The target was thioredoxin domain-containing protein 17.

Target sequence: MVRRINVEGYEAVKKAIEENSNSNSLFVLFCGSKDDKGKSWCPDCVAAEPIIEEGLKIAPEDSVFIYCSVGDRTYWKDPNNEFRKDPNFKLTSVPTLVKWNTPRRLDDEQCKSAALVTMLFEE

Starting nanobody (VHH), numbered sequentially along the chain: EVQLVESGGGLVQPGRSLTLSCAASGFTISTNIMGWYRQAPGKQRELVAAIRDGRPGYADSVKGRFTISRDNAKNSIYLQMNSLRPEDTALYYCAAFIQEGLRLKTYWGQGTQVTVSS

Computed backbone of the complex, before any changes:
């Protein structure tokens, strides 16, 4: 069973990644924050989430999956926000799906392609 | 310079087959994800097939009918399209997904037209 961790914001995701750095497969999804009804302000995140949920079924069982809410829309649109500036993240879009410590990263358009999401989760 | 050159498109009758080819230069396909996209008039471009390390993936709409393959010696990928339907009519693009820094950058060919019509 894939272990799931939900975090909000830059400091929380850095801590979660550090605490799970020894995992064989560590995946991080960055999405716009959700409202009180559980819906992200980002339409691409809303569209990608069911595709990513389906793709998670094929991830190795000892995998860790971190869902990171990056912040509200105002914070995300600030070009100087921490996720855009940090060289280890350097995000340009949400959703962004990453296999941590590998070059495997999907941008917002790519996260909506079931075949690419499946390939990111495969060994 | 990364280049992708598609060929093999044309006009075919429903139920027939067609093979598309994509010759790549400027990089080695064996270490990258390669794929085929299509764009029908008035629709968004969609990924129909992709291949990584010899393992293919397909959109549901083409499973069982389309087969992606690659030939590392020729630095080329192929799309075998069987049992073609009018809804397969589209401009078909070869795509390469190449890691550049922290981004998986997509490179596109110019496309080859497939028209399925009586």
């Amino acid at each position: 069973m894939v272990r799931r961790i939900n975090v909000e914001g830059y400091e929380a995701v850095k801590k979660a990644i550090e605490e799970n750095s020894n995992s064989n497969s560590l995946f991080v999804l960055f999405c716009g924050s959700k409202d009180d009804k559980g819906k992200s302000w980002c339409p691409d995140c809303v569209a990608a989430e069911p595709i990513i949920e389906e793709g998670l079924k094929i991830a190795p069982e000892d995998s860790v999956f971190i869902y990171c809410s990056v912040g509200d829309r105002t914070y995300w649109k600030d070009p100087n926000n921490e996720f855009r500036k940090d060289p280890n993240f350097k995000l340009t879009s949400v959703p962004t799906l990453v296999k941590w410590n590998t070059p495997r990263r999907l941008d917002d358009e790519q996260c909506k392609s079931a075949a690419l999401v499946t390939m990111l989760f495969e060994e | 310079e990364v280049q992708l050159v598609e060929s093999g498109g044309g006009l075919v009758q429903p139920g027939r087959s067609l093979t598309l080819s994509c010759a790549a230069s400027g990089f080695t396909i064996s270490t990258n994800i390669m794929g085929w996209y299509r764009q029908a008039p008035g629709k968004q471009r969609e990924l129909v097939a992709a291949i990584r390390d010899g393992r293919p993936g397909y959109a549901d709409s083409v499973k069982g009918r389309f087969t992606i393959s690659r030939d590392n010696a020729k630095n080329s990928i192929y799309l075998q399209m069987n049992s073609l339907r009018p809804e397969d009519t589209a401009l078909y693009y070869c795509a390469a997904f190449i890691q550049e820094g922290l981004r998986l950058k997509t490179y596109w060919g110019q496309g080859t037209q497939v028209t399925v019509s009586s």

All structures and outcomes here were predicted by a model rather than measured, and real binding may differ.

The first design placed R52W in CDR2 of the starting nanobody, which had no reliable position on the target and thus no assignable contacts for the arginine. The mutation was predicted to destabilize the complex, and the starting sequence remained the current lead. The variant could not be placed reliably either. A rigid indole may have been a poor substitute for a long, flexible, positively charged side chain.

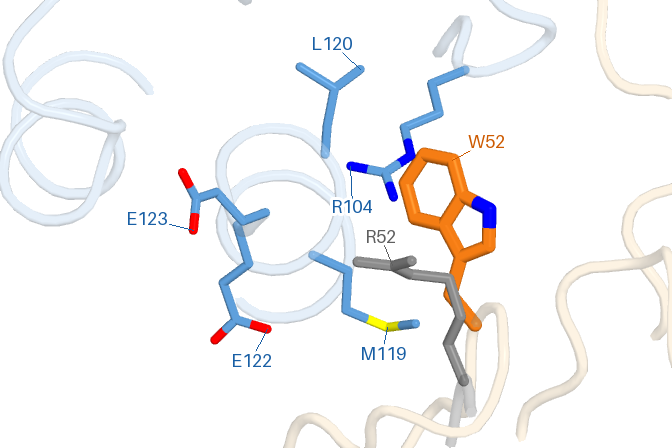
R52W is shown with the old side chain in gray, the new one in orange, and target residues R104, M119, L120, E122 and E123 in blue. Here and below, any dashes link polar atoms that lie close in one sampled model; the text goes by what most predictions agree on, which may be fewer bonds.

In CDR3, L102W enlarged a leucine whose partners on the target were unknown. The calculation disfavored this design, and it was dropped. Its binding mode was also unresolved. Both residues are hydrophobic, so the cost may have come from size or shape.

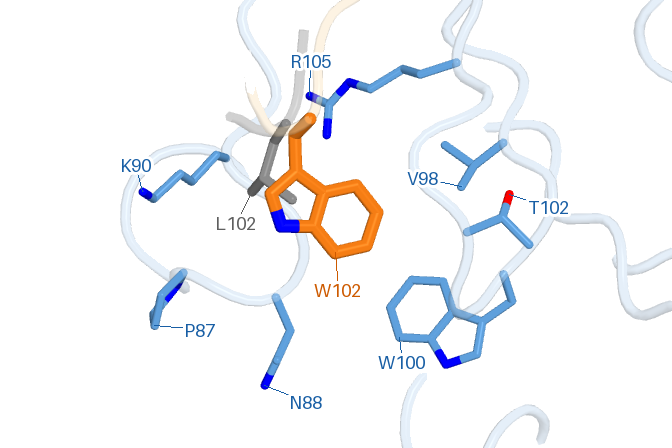
L102W is shown with target residues P87, N88, K90, V98, W100, T102 and R105.

I51Y replaced an isoleucine at the beginning of CDR2, which had no established contacts. The modelled interface deteriorated relative to the current lead, and the nanobody's placement stayed uncertain. This position commonly faces the core of a VHH domain, where a bulky, polar-tipped ring could disturb the base of the loop.

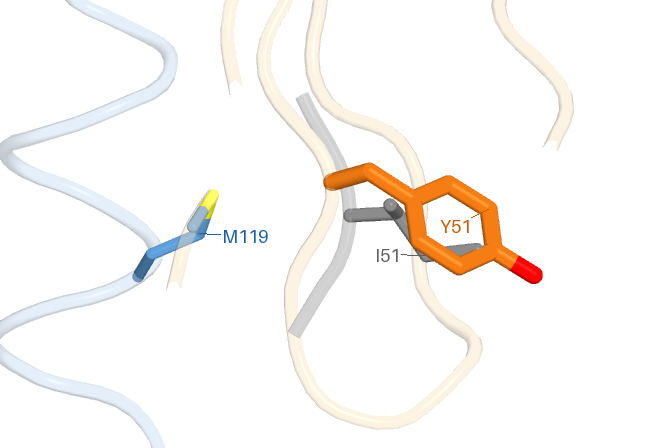
I51Y is shown with M119 of the target.

G57Q added a polar side chain at a CDR2 glycine with no defined target partner. The mutation was predicted to be damaging and was not kept. No dependable contacts emerged for the glutamine. Glycine takes little room and allows unusual backbone angles, and either property might have mattered here.

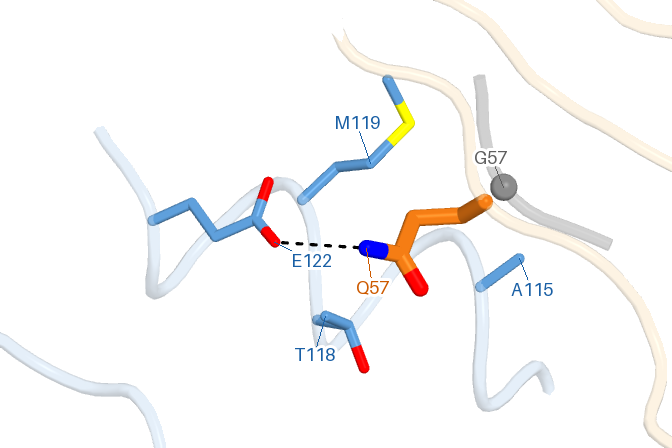
G57Q is shown with target residues A115, T118, M119 and E122.

The next design, L102F, exchanged the CDR3 leucine, still without assigned contacts, for an aromatic residue smaller than tryptophan. It was predicted to destabilize the complex, leaving the current lead in place. The model did not settle where the ring would sit, but added hydrophobic surface apparently did not make up for the loss of leucine's shape.

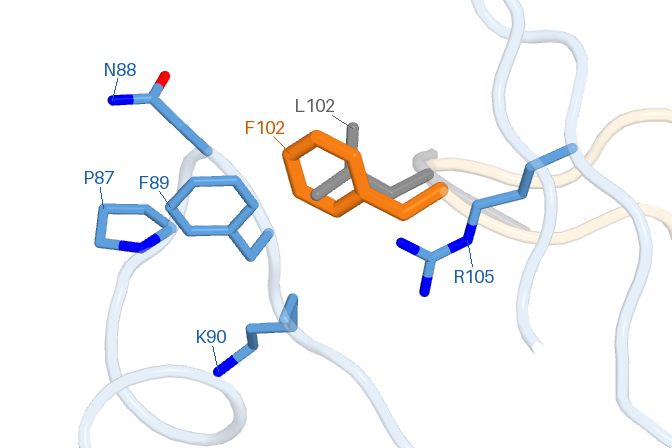
L102F is shown with target residues P87, N88, F89, K90 and R105.

Q99Y swapped a CDR3 glutamine of undetermined role for tyrosine. This design was disfavored by the calculation, and its docking was too uncertain for contacts to be read. Tyrosine can form hydrogen bonds, but it may have been unable to stand in for an amide on a flexible side chain.

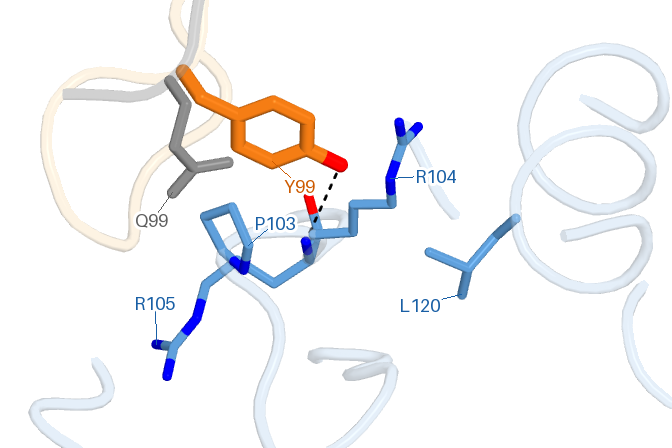
Q99Y is shown with target residues P103, R104, R105 and L120.

With G57S, the CDR2 glycine, whose surroundings in the complex were unclear, gained a short hydroxyl-bearing side chain. The modelled interface deteriorated, and the glycine was retained. The serine had no trustworthy contacts. Since it is much smaller than glutamine, side-chain length alone seemed unlikely to explain the losses at this position.

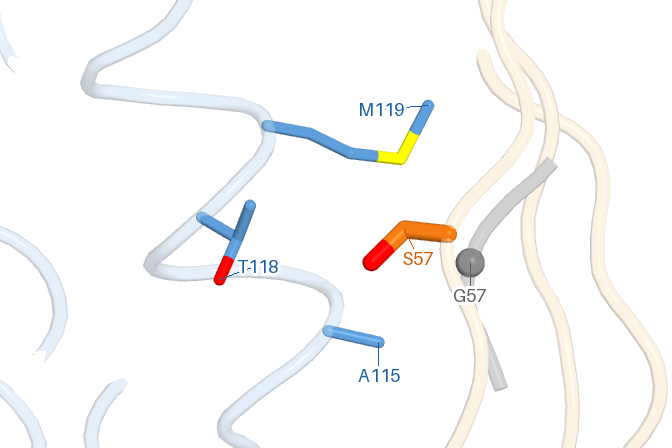
G57S is shown with target residues A115, T118 and M119.

L102P put proline into CDR3 in place of the leucine, for which no partner had been identified. The change was predicted to be damaging, and the nanobody again lacked a settled orientation. Proline restricts the backbone and removes its amide hydrogen, so an altered loop shape may have added to the cost of losing the leucine side chain.

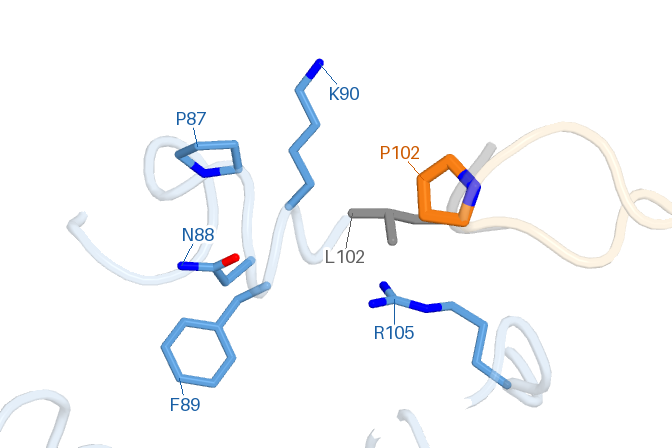
L102P is shown with target residues P87, N88, F89, K90 and R105.

Q99V introduced a short, branched hydrophobic residue at the CDR3 glutamine, whose contacts were undefined. The calculation disfavored it relative to the current lead. There was no reliable complex to inspect, but valine and tyrosine differ greatly in size and both lack the amide, which suggested that this group was useful.

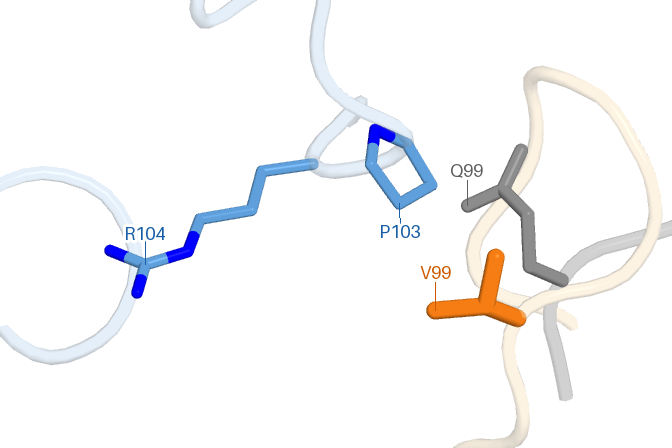
Q99V is shown with P103 and R104 of the target.

Back in CDR2, R52T shortened and neutralized the arginine, which had no known partner at this stage. The mutation was predicted to destabilize the complex and was discarded. The threonine's position against the target was unresolved. With a small residue faring poorly as well as a large one, the loss of arginine's reach or charge was a plausible common cause.

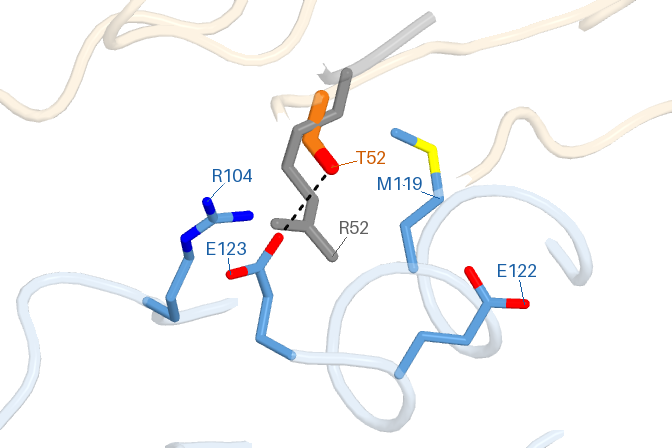
R52T is shown with target residues R104, M119, E122 and E123.

L102I moved only the branch point of the CDR3 leucine, whose packing was still unknown. The modelled interface deteriorated, and no credible binding mode appeared. Isoleucine matches leucine in size and is similarly hydrophobic, so the position seemed sensitive to exact shape or backbone preference.

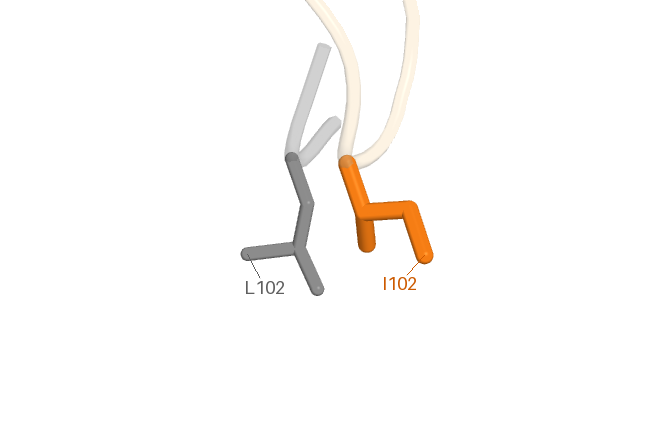
L102I is shown with the old binder laid onto the new pose and no target residue near enough to draw.

R52Y substituted a phenol ring for the charged side chain in CDR2, again with no prior contacts to compare. It was predicted to be damaging, so the arginine stayed. The tyrosine could not be located with confidence. Like tryptophan and threonine, it can donate a hydrogen bond, which apparently was not enough without arginine's length, flexibility or charge.

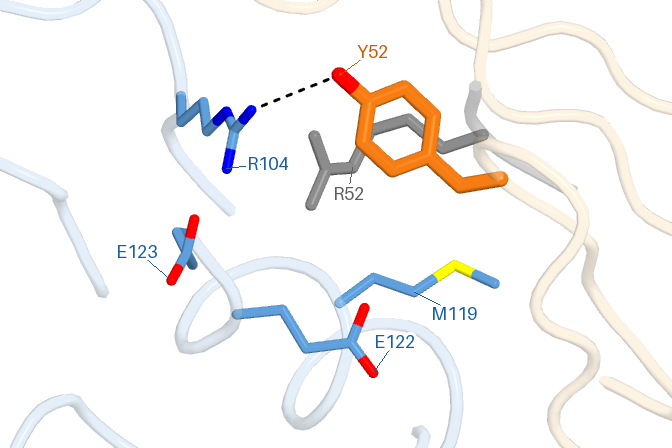
R52Y is shown with target residues R104, M119, E122 and E123.

G57A added just a methyl group to the CDR2 glycine, which had no assigned contacts. The design was disfavored by the calculation, and its arrangement on the target remained doubtful. Taken with glutamine and serine, the result suggested that the position either lacked room for a side chain or needed glycine's backbone freedom.

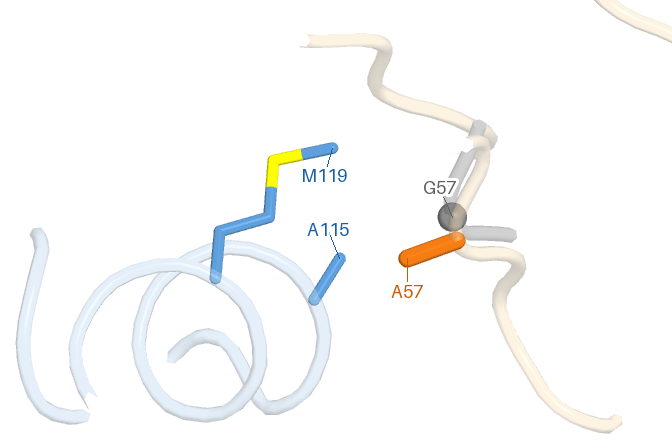
G57A is shown with A115 and M119 of the target.

R103G removed the side chain of a CDR3 arginine whose interactions were likewise unresolved. The mutation was predicted to stabilize the complex, and this design became the current lead. The nanobody now had a well-defined position, with the backbone of its G103 hydrogen-bonded to the backbone of target P103. Glycine may have let the loop bend and approach closely enough for this bond. Removing a positive charge near target R104 and R105 may also have relieved repulsion.

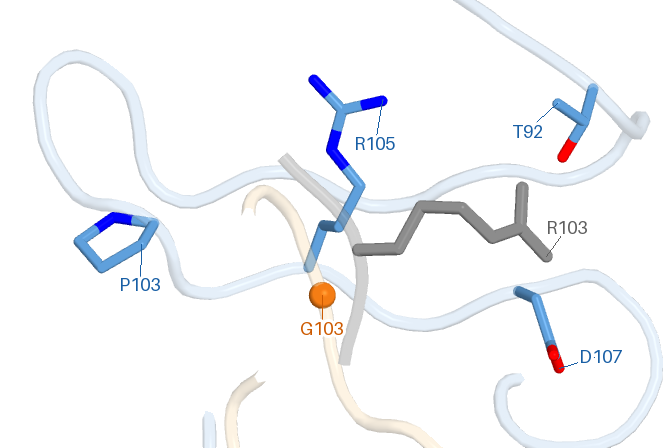
R103G is shown with target residues T92, P103, R105 and D107.

On the R103G background, Y58V replaced a CDR2 tyrosine that only grazed A115 in a target helix. The modelled interface deteriorated sharply, and the mutation was not carried forward. The nanobody could no longer be placed reliably. So light a contact did not explain so large a loss, although the ring may have supported the conformation of CDR2 in a way valine could not.

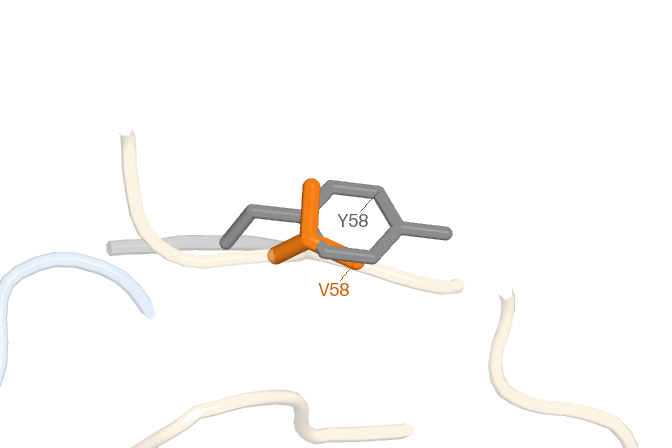
Y58V is shown with no target residue close enough to be drawn.

I51V, also made on the R103G background, trimmed one carbon from a CDR2 isoleucine in marginal contact with target M119. The calculation favored it, making I51V+R103G the current lead. The valine still only brushed M119, while elsewhere a salt bridge appeared between nanobody framework residue R45 and target E109. The benefit may have been indirect, through a small adjustment in how the domain sat. A preference for less bulk here would also fit the result with tyrosine.

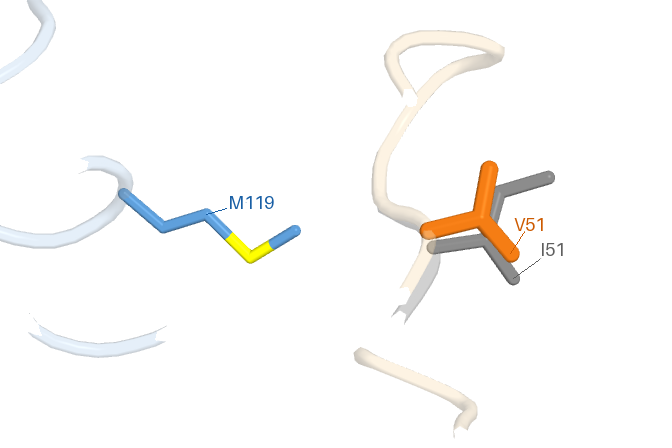
I51V is shown with M119 of the target.

F97L changed a phenylalanine at the base of CDR3 that rested against L116 in a target helix. The mutation was predicted to be advantageous and joined the other two in the current lead. The leucine kept the packing against L116, while the salt bridge from nanobody R45 to target E109 was lost, suggesting that it was dispensable. A smaller, more adaptable aliphatic side chain may have fitted the helix better than a flat ring, though the contacts alone did not account for the gain.

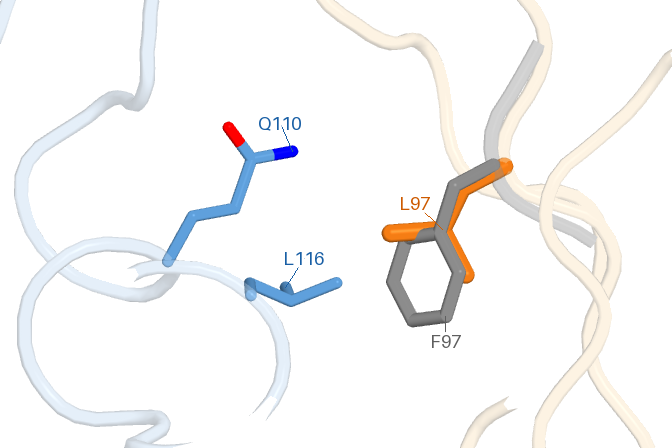
F97L is shown with Q110 and L116 of the target.

The best design overall was I51V+F97L+R103G, which was strongly favored over the starting nanobody and had a confidently modelled interface.

Final sequence: EVQLVESGGGLVQPGRSLTLSCAASGFTISTNIMGWYRQAPGKQRELVAAVRDGRPGYADSVKGRFTISRDNAKNSIYLQMNSLRPEDTALYYCAALIQEGLGLKTYWGQGTQVTVSS

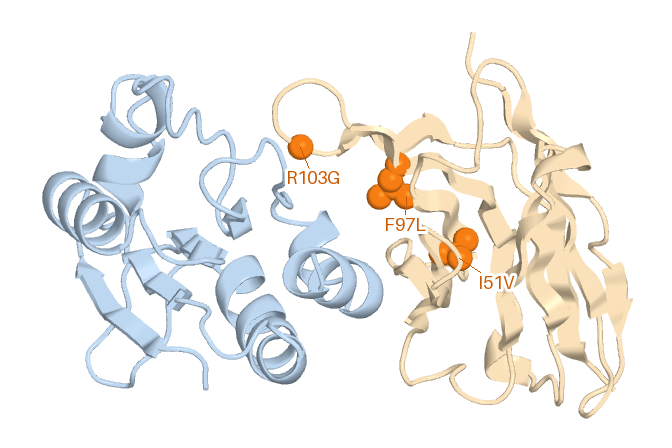
The whole final complex is shown with the target in pale blue, the nanobody in pale orange, and the side chains changed by I51V+F97L+R103G as orange spheres.

The predictions favored a binder that covered the target's helical surface around L116 and M119 with medium-sized aliphatic side chains. Nanobody I33 in CDR1 lay against both residues, framework L47 met target S113 and L116, and L97 in CDR3 also pressed on L116. Of these three nanobody positions only 97 was varied, and there leucine was preferred to phenylalanine.

Beside that patch, the favored design used the long, basic side chains of CDR2. Nanobody R55, which was never mutated, formed a salt bridge with target E122. Nanobody R52 lay along target M119 and hydrogen-bonded to its backbone, a double role suited to arginine's hydrocarbon stem and polar tip, despite the nearby positive charge of target R104.

At the target loop around P103, the predictions favored close backbone contact from CDR3, with glycine rather than arginine at nanobody position 103. The glutamine at 99 rested on target P103 and hydrogen-bonded to its backbone, and the leucine at 102 packed against target P103 and R105. The backbone of nanobody L104 added a hydrogen bond to target Q110 in the adjoining helix.

In supporting positions of the nanobody, the calculation preferred a small aliphatic residue at 51, glycine at 57 and tyrosine at 58. The change most clearly to avoid was Y58V. Tyrosine at 51 and every tested replacement of R52, G57, Q99 and L102 were also disfavored, including all those that added an aromatic ring, although these were compared only before the nanobody had a defined binding mode. Overall, the predictions favored compact hydrophobic packing on the target helix, arginines in CDR2, and a CDR3 able to lie close against the target's backbone.